# Substitutions in a minibinder against a ribosomal subunit interface protein

The target was a ribosomal subunit interface protein from Pseudomonadota: MKIQLNTDINSDATETMAAQVSATIEQALARFSDRVTRIEVHLSDENADKNGQKDQRCMLEARLEGRQPVTVTEHAATMEQAVQGAAQKMVRLLDSALGRVHDHREKTSGLPLSGTQPAQR

The starting design was a 90-residue minibinder: ERRRGYYVVERRYYEDEGGNRYELRGRYYPRENRLRVILYYDEGRERTYNFRIRPRGRTSPRELARRLRRRFRRMFRILIRRIEERRRRQ

Backbone model:
Amino acid sequence: MKIQLNTDINSDATETMAAQVSATIEQALARFSDRVTRIEVHLSDENADKNGQKDQRCMLEARLEGRQPVTVTEHAATMEQAVQGAAQKMVRLLDSALGRVHDHREKTSGLPLSGTQPAQR
Amino acid sequence: ERRRGYYVVERRYYEDEGGNRYELRGRYYPRENRLRVILYYDEGRERTYNFRIRPRGRTSPRELARRLRRRFRRMFRILIRRIEERRRRQ
Repeated sequence: MKIQLNTDINSDATETMAAQVSATIEQALARFSDRVTRIEVHLSDENADKNGQKDQRCMLEARLEGRQPVTVTEHAATMEQAVQGAAQKMVRLLDSALGRVHDHREKTSGLPLSGTQPAQR
Repeated sequence: ERRRGYYVVERRYYEDEGGNRYELRGRYYPRENRLRVILYYDEGRERTYNFRIRPRGRTSPRELARRLRRRFRRMFRILIRRIEERRRRQ
């Protein structure tokens, strides 16, 4: 699983934040590493002081084998909160999208049925 | 002719106490004002960090190169420190 982090934030702490965020995402999504080929992370500071609120944004895009990418976005007062929230959203989304145990019957089969089908019905 | 969409900033290697090898490469893409730092580890795994670094005013090529190397080396120190901290936890 490859991780690509993109940020236009440019402060003295940017490199430290980038390393920390990358590690947080890798840890949170590690159990999907055999199905997810790449995670793209986009970090931005959308606006401070619009209403006295900080609006940190984290967007994650997960690229899956054989499926379309999935994307989540989270806004929060701190980048740490935005990243954590986005990671949790992605976990829930990947669990749903890759939940192979929740419905097994015939869903995969378009084809094999051609093989001497079980002949019932 | 040959495509050179980026400038090579620096390359560094590190080996931890467990013998795991790490390589960090820095590339600068002038059209995008982007410093790309690429960490290679664990038999072909990689992490990529893209930072936007715009030249200010009349920044000379030498000044820009110096800034890019400084940012690259900072990233390198941070990554090495995190690798070492993770080792102590084990």

The site comprised a target strand (Lys2 to Thr7), the following loop and a helix bearing the acidic Glu15 and Glu26. The binder's fourth strand paired with the target strand, while its helix lay against the target helix. All structures and binding effects were computed rather than measured, and may be mistaken.

## R47H/F51E

Binder Arg47 hydrogen-bonded to target Ser22 and formed a salt bridge with Glu26, while binder Phe51 rested against target Thr7, Thr14 and Ala18. Incorporating R47H/F51E was predicted to reduce affinity sharply relative to the start. No reliable complex emerged. Burying a charge in place of the ring was a plausible cause, though neither substitution was isolated.

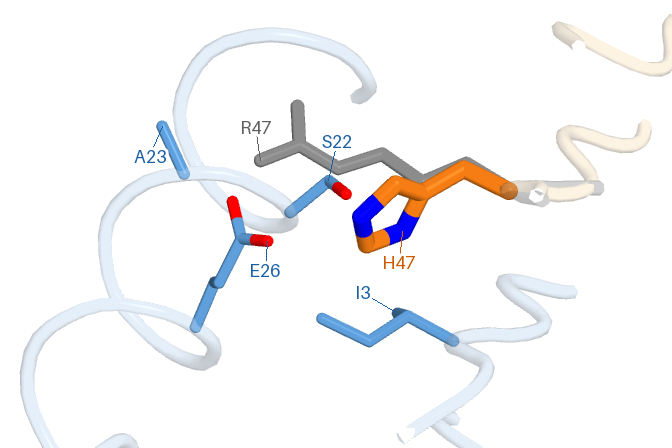
R47H overlaid on the earlier pose, with the old side chain gray, the new one orange and target Ile3, Ser22, Ala23 and Glu26 blue. The close-ups each come from a single predicted structure, whose polar contacts are dashed; a bond that most other predictions lack is treated as absent in the text.

## N50L/R71P

Binder Asn50 paired with the backbone of target Leu5 and Thr7 and hydrogen-bonded to Asn6; binder Arg71 engaged target Asn10 and Glu15. For the N50L/R71P variant, modelled affinity declined steeply from the start. The binder could not be placed with confidence. Proline may have distorted its helix, and both substitutions removed polar groups used at the interface.

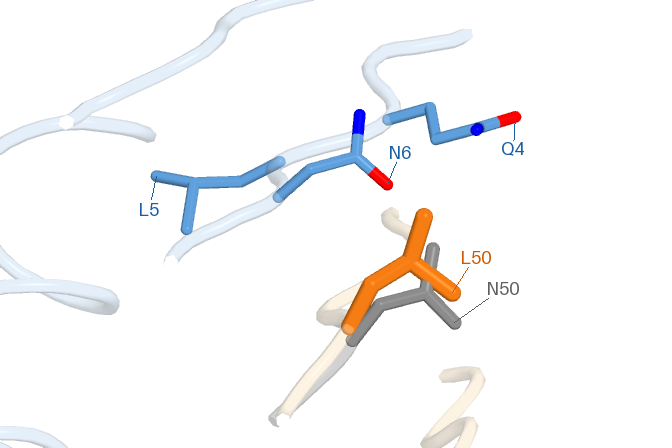
N50L overlaid on the earlier pose, beside target Gln4, Leu5 and Asn6.

## F51H/R86F

Binder Phe51 sat between the target's strand and helix, whereas Arg86, on the binder's helix, only grazed target Ala23. F51H/R86F in the binder greatly weakened predicted binding. With no dependable pose, the reason was uncertain, but histidine may have been too polar for the phenylalanine's niche.

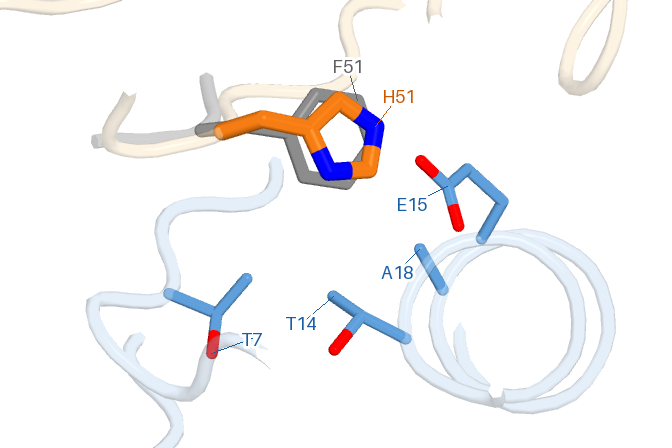
F51H overlaid on the earlier pose, among target Thr7, Thr14, Glu15 and Ala18.

## T48V/R52S

On the binder's strand, Thr48 paired with target Ile3 and Leu5 and touched Gln4, and Arg52 formed a salt bridge with target Asp8. By the model's reckoning, T48V/R52S was a weaker binder than the start. Val48 kept the threonine's contacts, while Ser52 hydrogen-bonded to target Asp8 and made a backbone hydrogen bond with Asn10. The lost charge pair seemed the likelier cost.

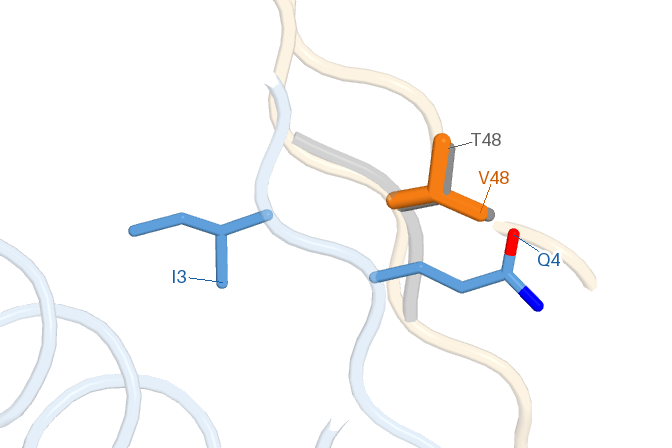
T48V beside target Ile3 and Gln4.

## R47H/R71Y

Binder Arg47 and Arg71 formed salt bridges with target Glu26 and Glu15, respectively. Incorporating R47H/R71Y was expected to reduce affinity. His47 touched target Ile3 and hydrogen-bonded to Ser22 and Glu26, and Tyr71 still reached target Asn10 and Glu15. Both salt bridges were gone, however, and neutral contacts apparently did not compensate.

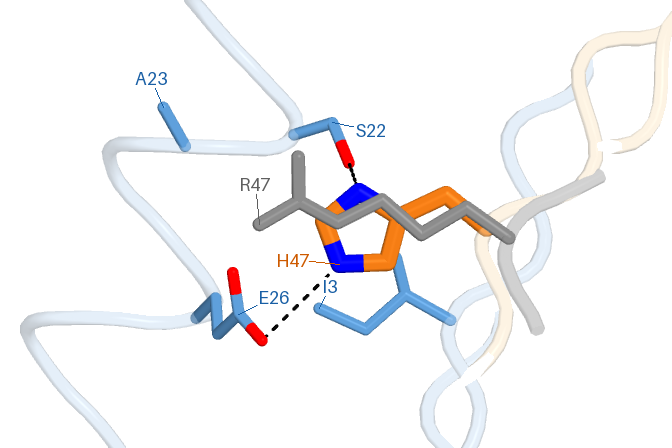
R47H with target Ile3, Ser22, Ala23 and Glu26.

## R71Y/R74E

Arg71 and Arg74, a turn apart on the binder's helix, both paired with target Glu15. For the R71Y/R74E variant, computed affinity fell far below that of the start. No convincing pose was found, perhaps because Glu15 had lost both positive partners and now faced another carboxylate.

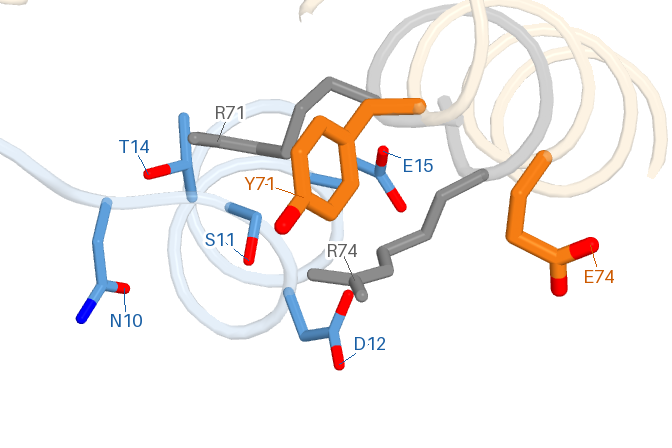
R71Y/R74E with target Asn10, Ser11, Asp12, Thr14 and Glu15.

## R47L

Binder Arg47, the polar partner of target Ser22 and Glu26, was next replaced alone. R47L in the binder's strand greatly strengthened predicted binding. Leu47 gave up those contacts and settled against target Ile3. Salt bridges appeared from binder Glu46 to target Lys2 and from binder Arg86 to target Glu26, although binder Arg74 packed less against Glu15. The design probably gained a hydrophobic contact while still satisfying Glu26. R47L was carried forward.

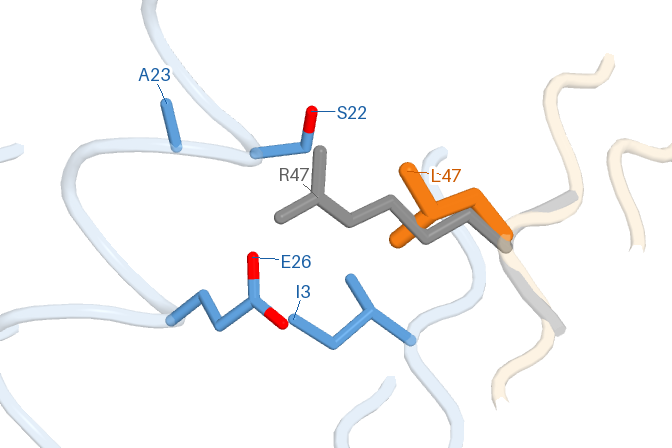
R47L with target Ile3, Ser22, Ala23 and Glu26.

## L47E/N50S

Binder Leu47 now touched target Ile3, and binder Asn50 bonded to target Leu5, Asn6 and Thr7. By the model's reckoning, L47E/N50S was a much weaker binder than the best design so far. Ser50 preserved the asparagine's contacts, but Glu47 lay close to target Glu26, which lost its hydrogen bond from binder Tyr41. Repulsion between the acids probably outweighed gains elsewhere, including a salt bridge from binder Arg34 to target Asp8.

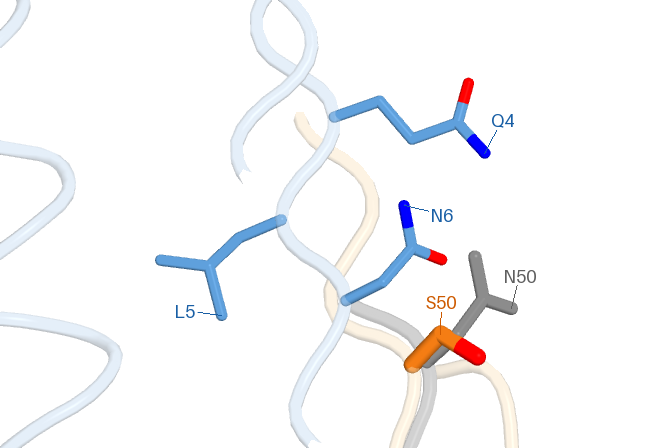
N50S beside target Gln4, Leu5 and Asn6.

## L47A/R71E

Binder Leu47 covered target Ile3, and binder Arg71 countered the charge of target Glu15. Incorporating L47A/R71E was predicted to cut affinity severely. The binding mode became uncertain. Alanine may have been too short to cover Ile3, and glutamate may have repelled Glu15.

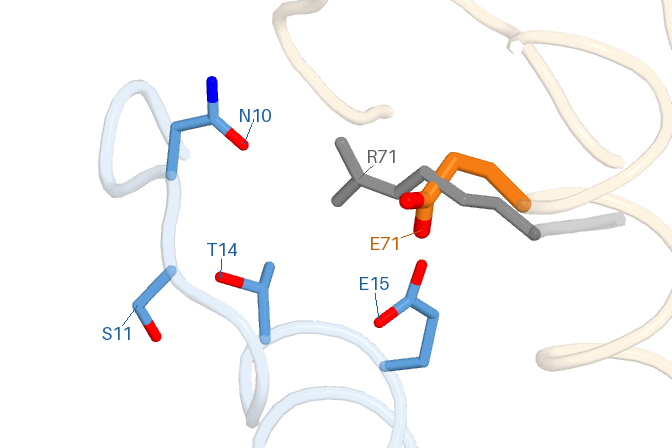
R71E overlaid on the earlier pose, near target Asn10, Ser11, Thr14 and Glu15.

## L47F/R82M

Binder Leu47 met target Ile3, while Arg82 on the binder's helix lay against target Ala19 and Gln20. For the L47F/R82M variant, predicted affinity held about steady. Phe47 touched target Ile3 and Glu26, and Met82 touched Ala19 and Ala23. Both positions seemed to accept large nonpolar side chains, but the pair was not retained.

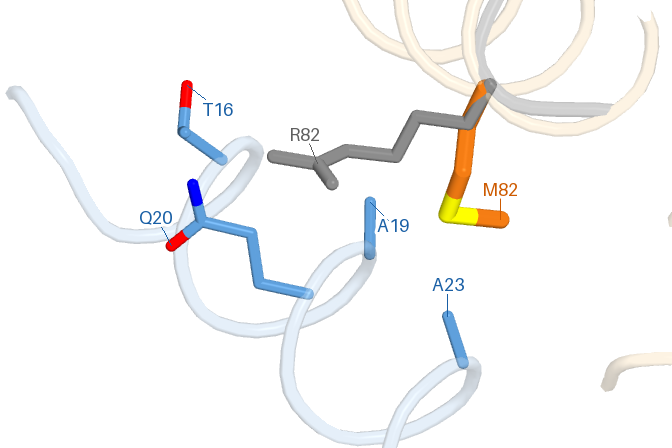
R82M with target Thr16, Ala19, Gln20 and Ala23.

## R82L

Binder Arg82 contacted target Ala19 and Gln20 without forming a salt bridge. R82L in the binder's helix left modelled binding essentially as it was. Leu82 kept both contacts, suggesting that the charge was dispensable, while binder Arg71 lost its hydrogen bond to target Asn10. The R47L design remained the best so far.

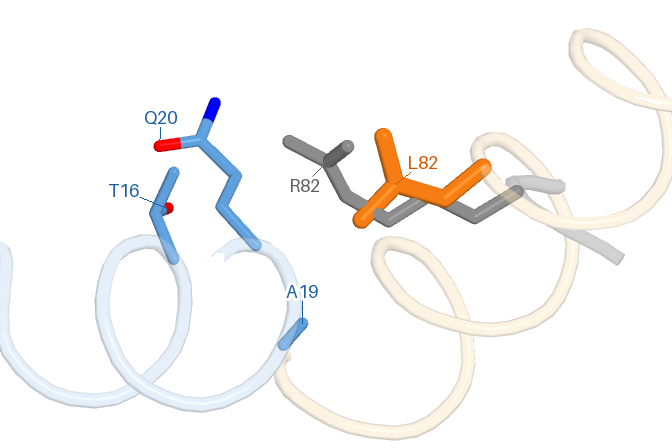
R82L with target Thr16, Ala19 and Gln20.

## N50K/F51I

Binder Asn50 hydrogen-bonded to target Asn6, and its neighbour Phe51 nestled against target Thr7, Thr14 and Ala18. The model rated N50K/F51I a far weaker binder than the best design so far. It gave no trustworthy pose. Losing the ring, the asparagine's hydrogen bond or both may have loosened the paired strands.

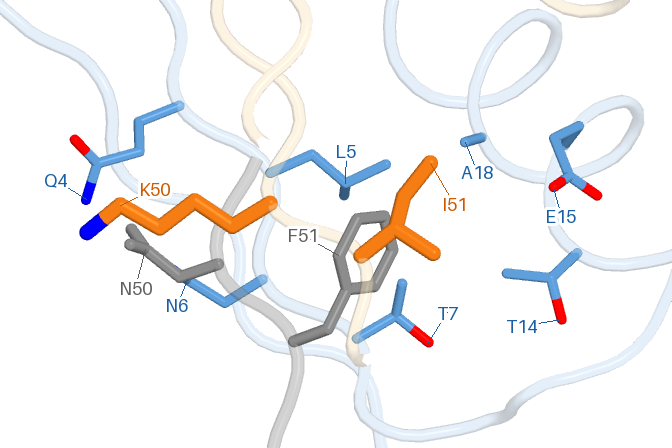
N50K/F51I overlaid on the earlier pose, with target Gln4 to Thr7, Thr14, Glu15 and Ala18.

## R74V

Binder Arg74 formed a salt bridge with target Glu15. Incorporating R74V was predicted to reduce affinity. Val74 made no lasting target contact, and binder Arg71 and Ile78 lost their respective contacts with target Asn10 and Glu15. The position appeared to need arginine's reach and charge.

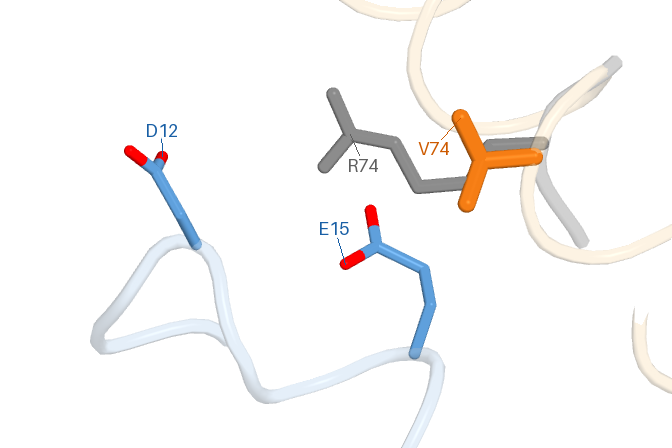
R74V near target Asp12 and Glu15.

## I53M

Ile53, in a binder loop, only brushed target Asn10. For the I53M variant, computed affinity was about unchanged. Met53 stayed just as peripheral, which probably explained the tolerance. Binder Arg52 and Arg54 gained hydrogen bonds to target Asn10 and binder Phe51 reached Glu15, but the salt bridge to target Lys2 was lost. The substitution was not kept.

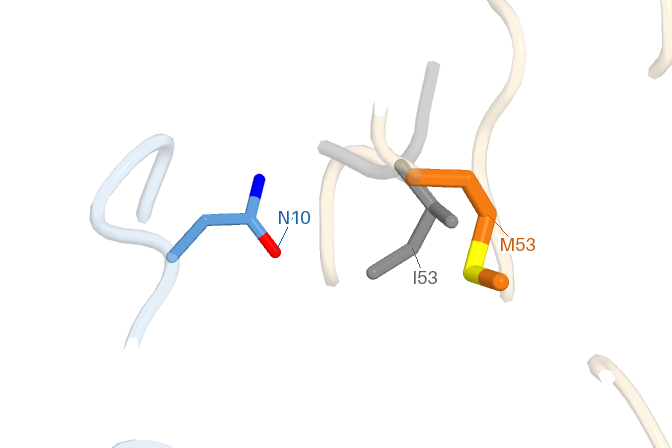
I53M beside target Asn10.

## M75L/R82L

On the binder's helix, Met75 touched target Glu15, and Arg82 touched target Ala19 and Gln20. M75L/R82L strengthened predicted binding over the best design so far. The leucines kept those contacts, while binder Ile78 reached target Ala19 and binder Arg86 met target Ala23 and hydrogen-bonded to its backbone. Binder Arg71 lost its bond to Asn10. The helices may have fitted together more closely. Since R82L alone was neutral, the gain presumably came from M75L or the combination. Both were carried forward.

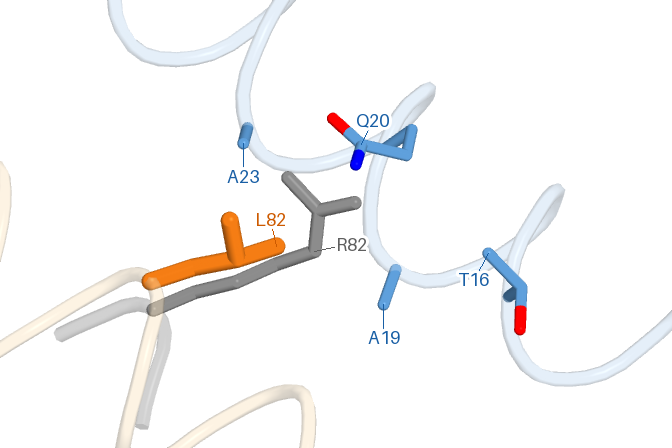
R82L with target Thr16, Ala19, Gln20 and Ala23.

## F51I

Binder Phe51, still against target Thr7, Thr14 and Ala18, was now changed alone. By the model's reckoning, F51I was a much weaker binder than the best design so far. Ile51 retained Thr7 and Thr14 but missed Ala18, and binder Leu82 and Arg86 lost their respective contacts with target Gln20 and Ala23, although Arg71 regained Asn10. The smaller, branched side chain probably underfilled the niche, consistent with the earlier losses whenever the phenylalanine was replaced.

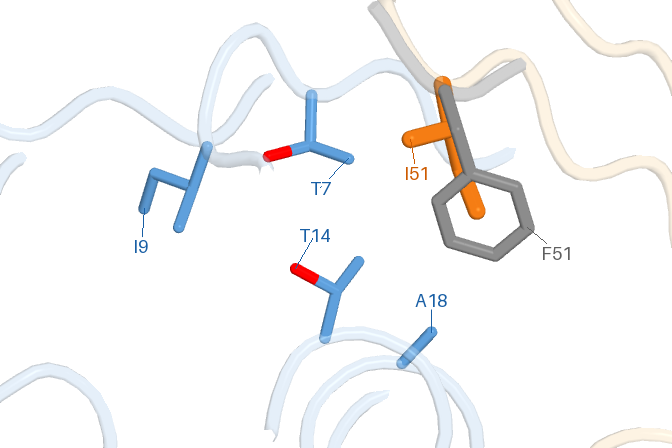
F51I among target Thr7, Ile9, Thr14 and Ala18.

## The final design: R47L/M75L/R82L

The best design overall, predicted to bind far better than the start, was: ERRRGYYVVERRYYEDEGGNRYELRGRYYPRENRLRVILYYDEGRELTYNFRIRPRGRTSPRELARRLRRRFRRLFRILIRLIEERRRRQ

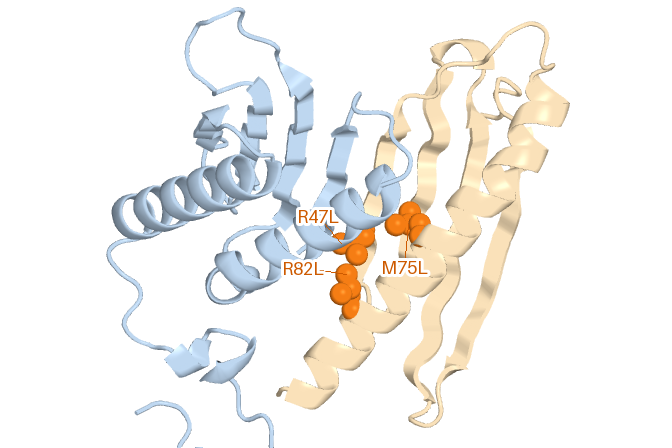
The final complex, with the target pale blue, the binder pale orange and the R47L/M75L/R82L side chains as orange spheres.

## What this target wants from a binder

The predictions favored a binder strand, positions 46 to 52, paired with the backbone of target Ile3, Leu5 and Thr7. Its Tyr49 and Phe51 bridged to the target's helix, and every variant that replaced Phe51 fared far worse. Position 47 favored a sizeable hydrophobic residue against target Ile3, leaving Glu26 to binder Tyr41 and Arg45 in the final complex.

On the binder's helix, the predictions favored arginines at 71 and 74 beside target Glu15, with only Arg74 tested alone, and nonpolar residues at 75, 78, 79 and 82 along target Glu15 to Gln20. Positions 53 and 82 appeared tolerant. The results argued against a smaller or polar residue at 51, against acids facing target Glu15 or Glu26, and against giving up the salt bridges to Glu15 or, less certainly, Asp8.